# Fitting a nanobody to the helix and strand of an HPF/RaiA protein

How can one binding surface accommodate oily side chains, charged neighbours and the polar backbone of a strand? Nonpolar groups favor burial, while charges and backbone groups need new partners if they give up water. This is the problem posed by a site on the target, an HPF/RaiA family ribosome-associated protein from Oceanospirillaceae. All structures and binding outcomes here are computed estimates, and none has been measured.

Target sequence: MITSTLFRHGLKPGAARDQIDHRLQRLERAAPRVTRVDIVVDQVAHQGQANKLYQCHISLRAAGRKTFDIYTNNGSISTAVADAFDQMFDLIRFRGLGAGQAGLAD

Starting nanobody, 119 residues: QWQLVESGGGLVQAGGSLRLSCTASGFAASLRIMGWYRQTAGNEREWVAFIAKNGTTDYADSVKGRFTISRDNAKNTVYLQMNSLKPEDTAVYYCATLAKENGEVYMYWGQGTPVTVSS

Residues are numbered sequentially along each chain, without an antibody numbering scheme. Every change is made to the binder, starting from the best design so far, called the working design.

At the outset, binder residues from the framework and all three binding loops (CDR1, CDR2 and CDR3) gather around target Phe94, on a helix. The binder also reaches target Gln87, Asp90, Leu91, Arg93 and Arg95, as well as target Lys66 in a loop.

## The helix face around target Phe94

Problem: Binder Gly35 grazes target Phe94, and binder Ala96 rests against the same ring. Are Gly35Met and Ala96Met likely to reinforce the interaction?

Solution: No, it is predicted to be severely undermined, and no reliable binding pose emerges. Two long side chains may fill the space that the ring needs. The starting sequence remains the working design.

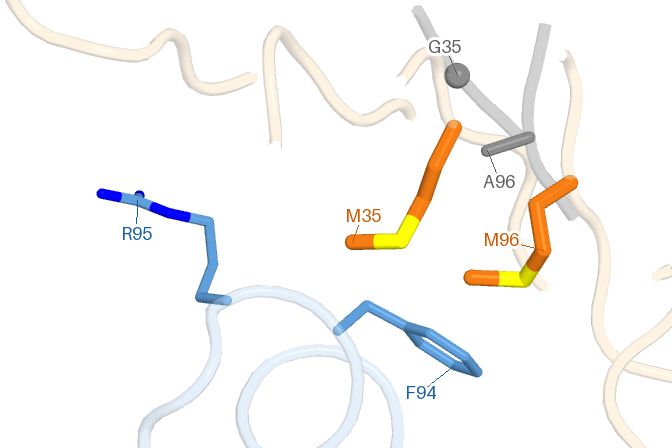
Gly35Met and Ala96Met are shown near target Phe94 and Arg95, with old side chains gray, new ones orange and target residues blue. Only one of the repeated predictions is pictured each time, with dashes for its possible hydrogen bonds; the discussion ignores those that don't recur across predictions.

Problem: Binder Ile33 and Met107 both lie against target Phe94. Does Ile33Val with Met107Tyr help, hurt or make no difference?

Solution: It hurts predicted binding badly, leaving the binder's placement uncertain. Shortening one side chain while replacing a flexible one with a rigid ring may spoil the fit.

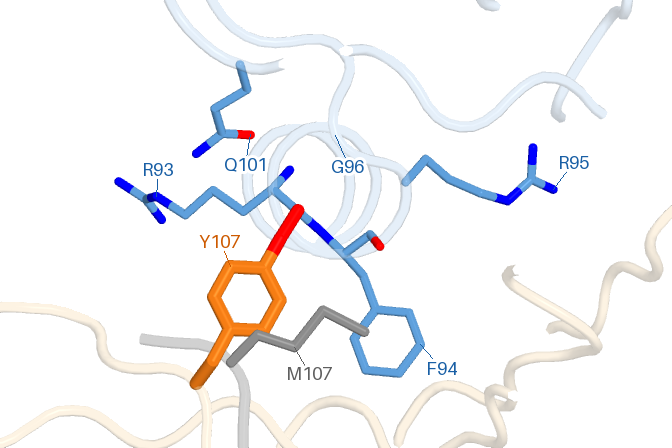
Met107Tyr is shown with target Arg93, Phe94 and Arg95.

Problem: Binder Glu104 brushes target Ala102, while binder Met107 contacts target Phe94. Do Glu104Ile and Met107His make a weaker or stronger partner?

Solution: Weaker, the prediction suggests. His107 still meets target Phe94, and Ile104 only skims target Ala105. Histidine is more polar than methionine and may cover a nonpolar ring less well, though either change could contribute.

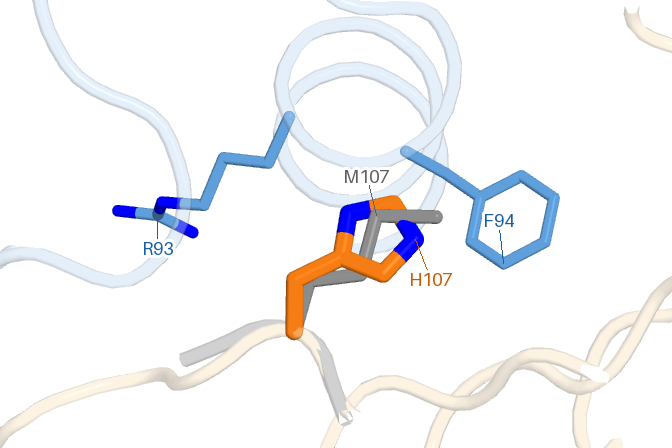
Met107His is shown beside target Arg93 and Phe94.

Problem: Binder Val105 leans on target Arg93 and hydrogen-bonds to it through its own backbone; binder Met107 touches target Phe94. Explain whether Val105Trp with Met107Phe gains or loses affinity.

Solution: It loses predicted affinity. Phe107 keeps contact with target Phe94 and adds a backbone-to-backbone hydrogen bond with target Ala105. Trp105 touches target Arg93 without the old hydrogen bond, and binder Arg32 now lies near that same positive residue. The missing bond and the repulsion may outweigh the gain.

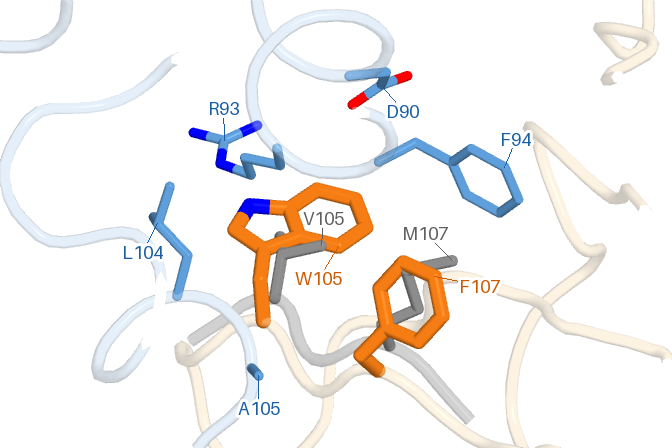
Val105Trp and Met107Phe are shown with target Arg93, Phe94 and Ala105.

Problem: Binder Arg32 forms a salt bridge with target Asp90, and binder Ile33 contacts target Phe94. Are Arg32Tyr and Ile33Arg worth making?

Solution: Probably not; binding is predicted to fall sharply, with no dependable pose. Tyrosine cannot keep the salt bridge, and arginine brings charge to a nonpolar contact, so both are plausible causes.

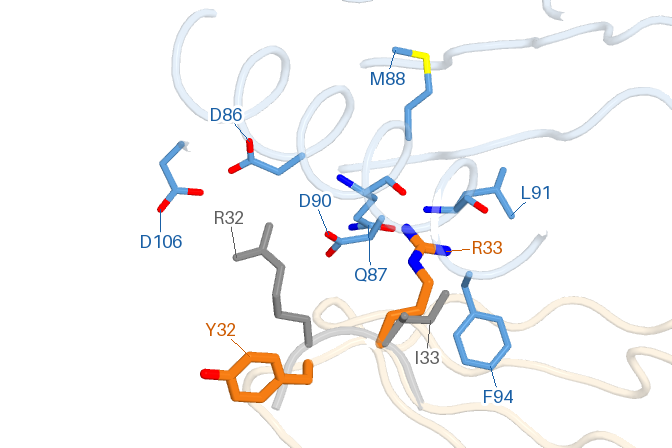
Arg32Tyr and Ile33Arg are overlaid on the working design's pose near target Asp90, Leu91 and Phe94.

Problem: Binder Gly35 just reaches target Phe94, and binder Leu98 spans target Asp90, Arg93 and Phe94. Are Gly35Tyr and Leu98Lys likely to reinforce the interaction?

Solution: No, it is expected to be greatly undermined. The complex cannot be modelled with confidence. Tyrosine may crowd the ring, while lysine could be repelled by target Arg93 despite the acid nearby.

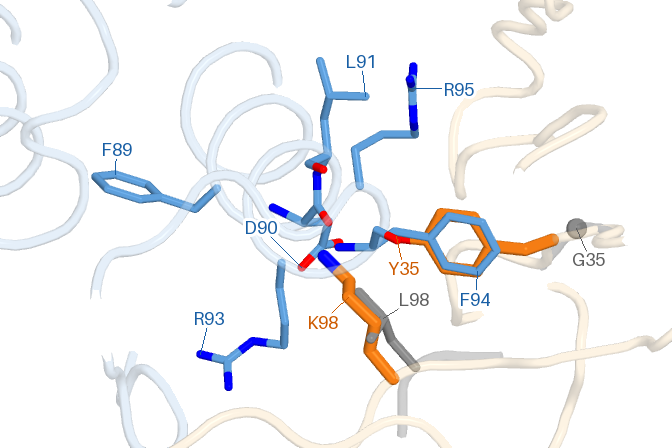
Gly35Tyr and Leu98Lys are overlaid on the working design's pose beside target Asp90, Arg93 and Phe94.

Problem: Binder Leu98 and Val105 both touch target Arg93, and the leucine also meets target Asp90 and Phe94. Rate Leu98Gln with Val105Leu: helpful, harmful or neutral?

Solution: Harmful to predicted binding. Gln98 hydrogen-bonds to the backbone of target Asp90 and still touches target Phe94. Leu105 keeps valine's contacts and adds target Asp90, while binder Ile33 reaches target Leu91. These contacts do not readily explain the loss.

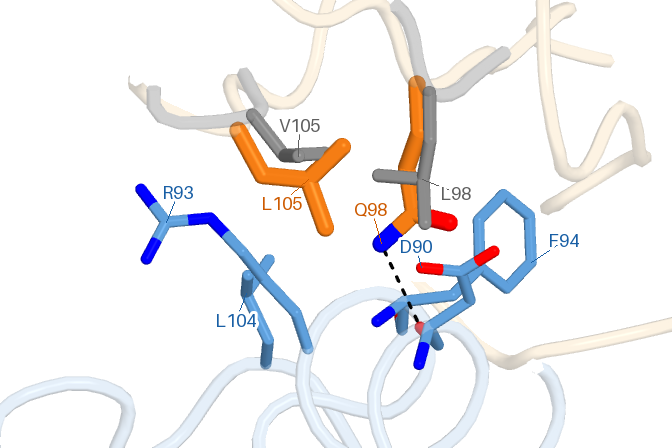
Leu98Gln and Val105Leu are shown with target Asp90, Arg93 and Phe94.

## CDR2 and the neighbouring helix contacts

Problem: Binder Lys53 has no lasting target contact, and binder Thr56 hydrogen-bonds to target Gln87. Do Lys53Arg and Thr56Gln make a weaker or stronger partner?

Solution: Stronger, by prediction, and both changes enter the working design. Gln56 hydrogen-bonds to the backbone of target Asp69, while Arg53 finds no consistent partner. Glutamine's longer reach may tie CDR2 to the target strand, although its effect is not isolated.

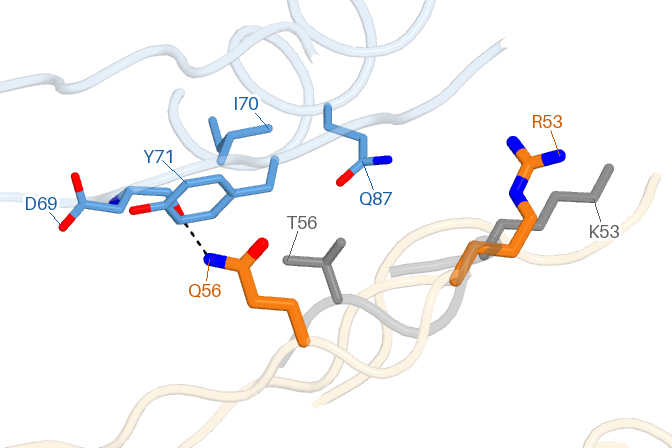
Lys53Arg and Thr56Gln are shown with target Asp69, Ile70, Tyr71 and Gln87.

Problem: Binder Ile33 now touches target Asp90 and Phe94, and the backbone of binder Tyr59 hydrogen-bonds to target Lys66. Does Ile33Leu with Tyr59Asp gain or lose affinity?

Solution: Neither; predicted affinity is about conserved, and the changes are not kept. Leu33 makes the same contacts, as suits a similar nonpolar residue. Asp59 disengages and binder Asn54 loses a hydrogen bond to target Gln87, perhaps offset by binder Phe50 meeting target Arg95.

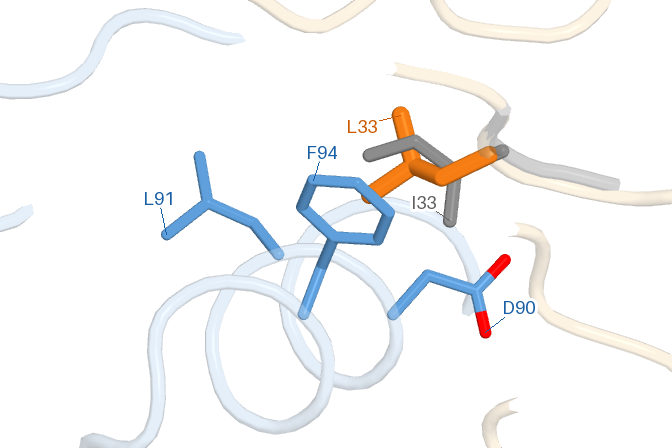
Ile33Leu is shown with target Asp90, Leu91 and Phe94.

Problem: Binder Gly35 lightly contacts target Phe94, and binder Tyr108 rests on target Ala105. Are Gly35Asn and Tyr108Asp worthwhile?

Solution: Probably not; a steep fall in binding is predicted, and no convincing pose is found. Even asparagine may be too large or polar beside the ring, but losing the tyrosine could also matter.

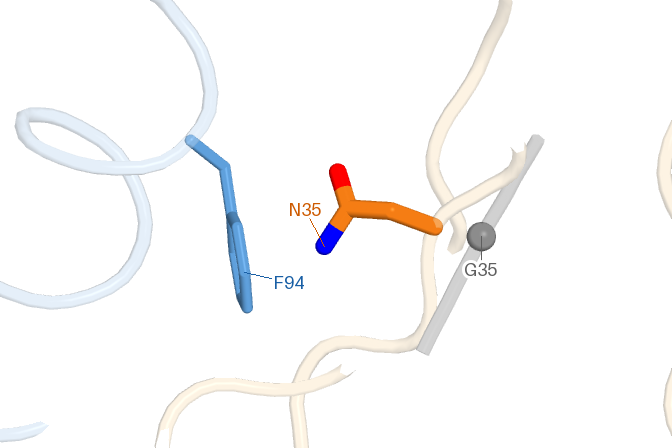
Gly35Asn is shown beside target Phe94.

Problem: Binder Gly35 skims target Phe94, while binder Leu98 covers target Asp90, Arg93 and Phe94. Should Gly35Gln and Leu98Asp reinforce the interaction?

Solution: No, the computed interaction is far weaker, with no trustworthy arrangement of the partners. Both changes bring polar groups toward a nonpolar ring, and the new aspartate may also repel target Asp90.

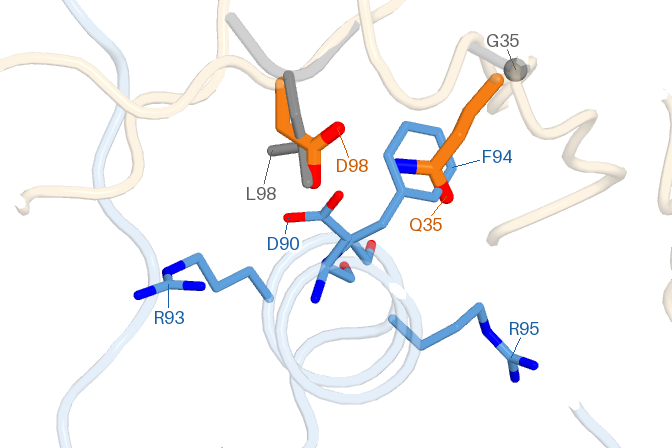
Gly35Gln and Leu98Asp are overlaid on the working design's pose near target Asp90, Arg93 and Phe94.

Problem: Binder Gln56 bonds to the backbone of target Asp69, and binder Leu98 lies across target Asp90, Arg93 and Phe94. Does Gln56Tyr with Leu98Lys help, hurt or do neither?

Solution: It hurts greatly in the prediction, and the pose is unresolved. Lysine at 98 again accompanies a large loss, suggesting that charge is unwelcome there, though tyrosine may also break the link to the strand.

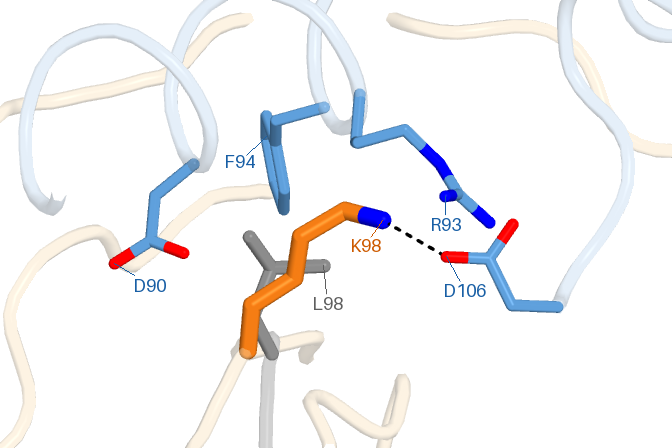
Leu98Lys is shown with target Asp90, Arg93, Phe94 and Asp106.

Problem: Binder Ala52 grazes target Gln87, and binder Lys100 has no regular partner on the target. Is the design with Ala52Leu and Lys100Arg a weaker or stronger partner?

Solution: Stronger, as modelled, and it becomes the working design. Leu52 settles against target Ile70, while Arg100 stays unengaged. Binder Phe50 gains target Phe68 and Arg95, and binder Arg53 forms a salt bridge with target Asp83. Binder Asn54 loses a hydrogen bond to target Gln87, and binder Leu98 leaves target Phe94. Nonpolar contact along the strand and the new charge pair plausibly outweigh these losses.

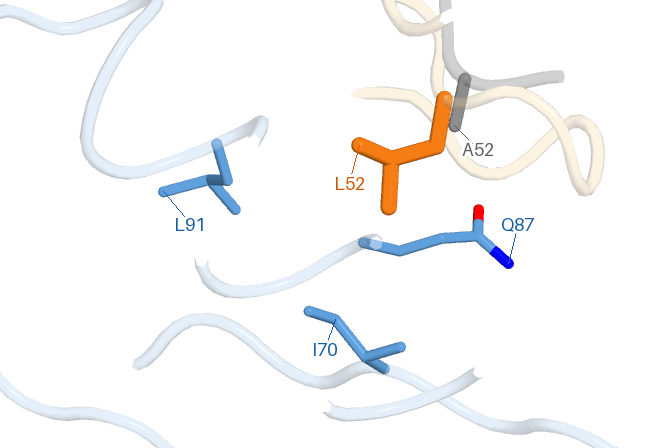
Ala52Leu is shown with target Ile70, Gln87 and Leu91.

## The aromatic contacts and their rim

Problem: Binder Gly35 brushes target Phe94, and binder Ala96 sits against it. Explain whether Gly35Tyr with Ala96Ile gains or loses affinity.

Solution: It loses a great deal of predicted affinity. Tyr35 contacts the ring, but Ile96 does not, and binder Tyr37 loses its hydrogen bond to the backbone of target Phe94. Binder Phe50 leaves target Phe68 and Arg95. Binder Arg32 bonds to the backbone of target Asp86 but nears the like charge of target Arg93. The added bulk seems to unseat the helix.

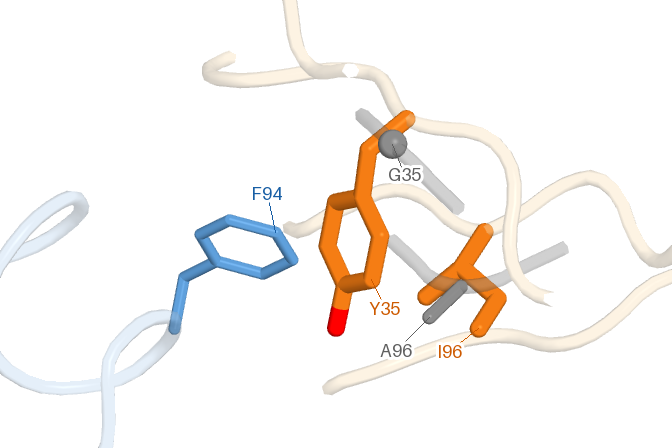
Gly35Tyr and Ala96Ile are shown around target Phe94.

Problem: Binder Ala99 makes no sustained target contact, and binder Glu104 only skims target Ala105. Are Ala99Arg and Glu104Ile worth making?

Solution: Not for binding; little change is expected, and neither is kept. Both positions stay peripheral, which may explain the tolerance, although contacts with target Phe68 and a hydrogen bond to target Arg93 disappear as one to target Asp86 forms. This result points tentatively to Met107His as the cause of the earlier loss with Glu104Ile.

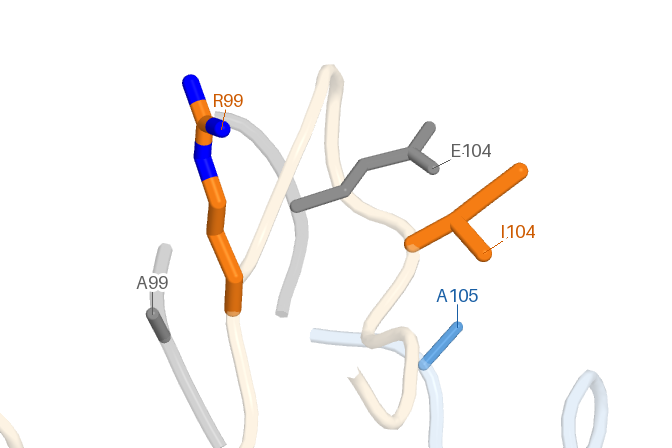
Ala99Arg and Glu104Ile are shown with target Ala105.

Problem: Binder Gly35 borders target Phe94, and binder Leu98 now contacts target Asp90 and Arg93. Are Gly35Asn and Leu98Gln likely to reinforce the interaction?

Solution: No, it is predicted to be deeply undermined, without a credible pose. Each change has appeared in another losing pair, consistent with a need for space at 35 and nonpolar character at 98.

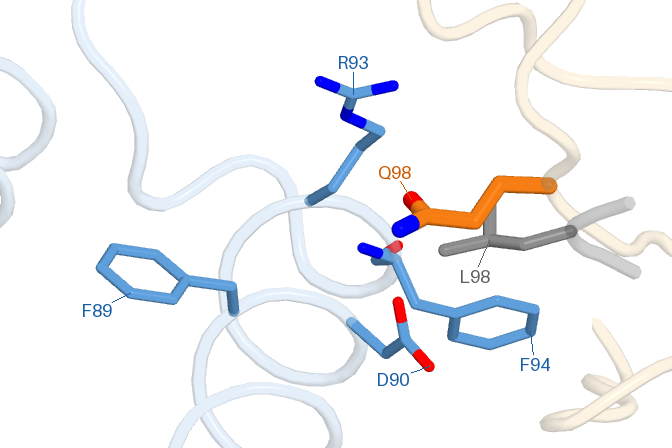
Leu98Gln is overlaid on the working design's pose near target Asp90, Arg93 and Phe94.

Problem: Binder Ile33 meets target Asp90 and Phe94, and binder Asp58 lies against target Phe68. Rate Ile33Tyr with Asp58Phe: helpful, harmful or neutral?

Solution: Very harmful to predicted binding, with no reliable placement. Since leucine is tolerated at 33, tyrosine may be too bulky or polar there. The effect of the change at 58 cannot be separated.

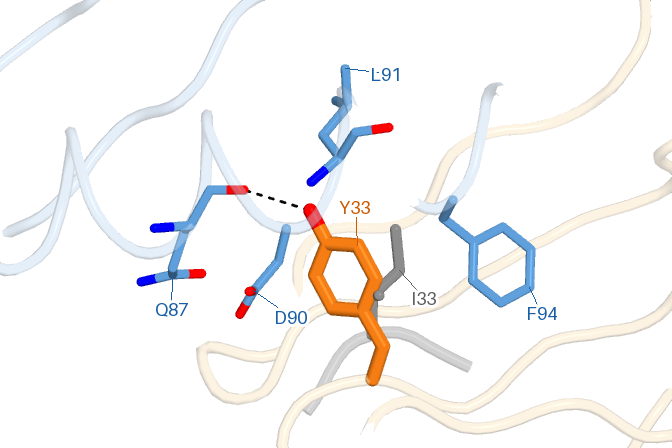
Ile33Tyr is shown with target Gln87, Asp90, Leu91 and Phe94.

Problem: Binder Phe50 touches target Phe68, Leu91, Phe94 and Arg95, while binder Tyr59 now lacks a stable contact. Do Phe50Trp and Tyr59Asp make a weaker or stronger partner?

Solution: Apparently neither, according to the prediction, so the working design stands. Trp50 keeps the helix contacts but loses target Phe68, and Asp59 remains unengaged. Binder Trp47 leaves target Phe94, binder Ile33 gains target Leu91, and CDR2 contacts with target Gln87 rearrange. The larger ring seems to fit by trading contacts.

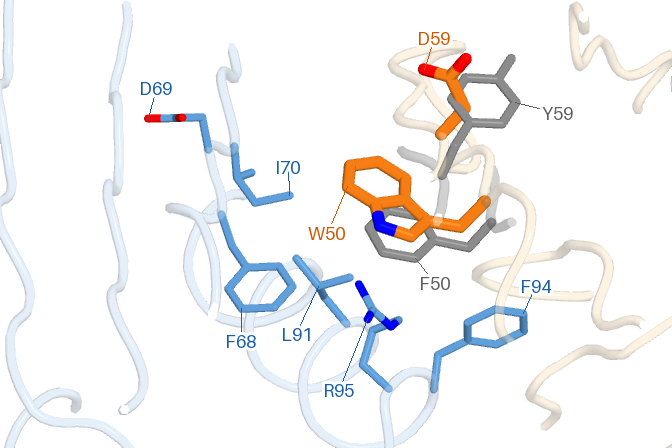
Phe50Trp and Tyr59Asp are shown with target Phe68, Leu91, Phe94 and Arg95.

Problem: Binder Ile33 contacts target Asp90 and Phe94, and binder Val105 holds target Arg93 through packing and a backbone hydrogen bond. Does Ile33Val with Val105Gln gain or lose affinity?

Solution: It loses computed affinity. Val33 keeps its partners, but Gln105 retains only the hydrogen bond. Binder Phe50, Leu52 and Arg53 lose their packing against target Phe68, Ile70 and Gln87, respectively, although binder Asn54 regains a bond to that glutamine. Looser packing is the likely cost.

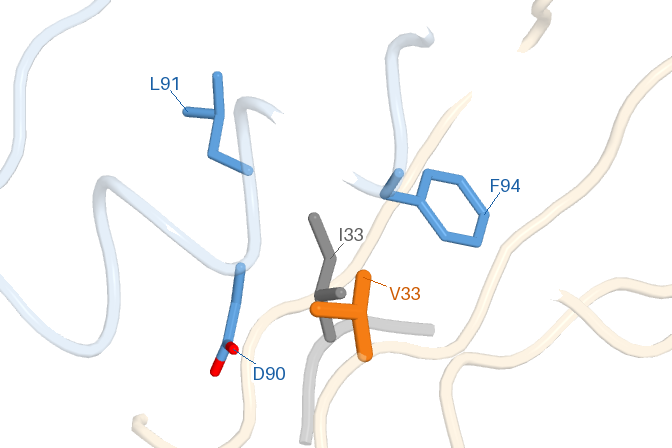
Ile33Val is shown with target Asp90, Leu91 and Phe94.

## The whole interface

The best design carries Ala52Leu, Lys53Arg, Thr56Gln and Lys100Arg. Its predicted binding is far better than that of the start, and its interface is modelled with moderate confidence.

Best design: QWQLVESGGGLVQAGGSLRLSCTASGFAASLRIMGWYRQTAGNEREWVAFILRNGQTDYADSVKGRFTISRDNAKNTVYLQMNSLKPEDTAVYYCATLARENGEVYMYWGQGTPVTVSS

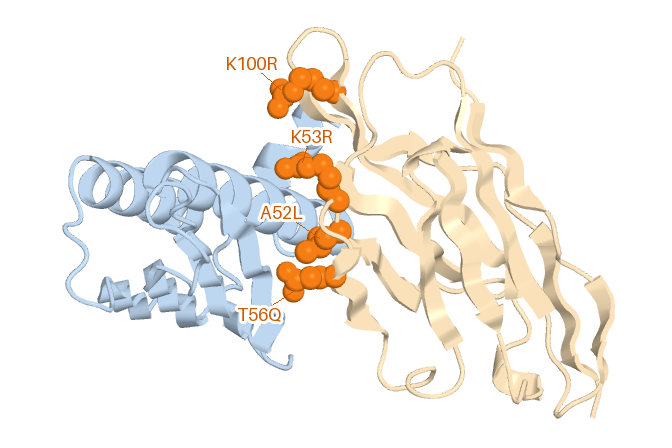
The whole complex shows the target in pale blue and the binder in pale orange, with side chains that differ from the start as orange spheres.

Because the changes come in pairs, preferences at single positions are inferences. The predictions favor a snug, largely nonpolar pocket for target Phe94, lined by binder Ile33, Tyr37, Trp47, Phe50, Ala96 and Met107, with Gly35 leaving room for the ring. Leucine at 33 and tryptophan at 50 appear tolerable. At the rim, they favor binder Arg32 paired with target Asp90, and aliphatic binder Leu98 and Val105 against target Arg93.

The predicted gains accompany longer CDR2 side chains: binder Leu52 against target Ile70, binder Gln56 bonding to the backbone of target Asp69 and Tyr71, and binder Arg53 paired with target Asp83. The predictions argue against filling binder positions 35 and 96, placing polar or charged groups at 98, putting arginine or tyrosine at 33, or replacing Met107 with a ring. They favor preserving the pocket on the helix while extending contact along the strand.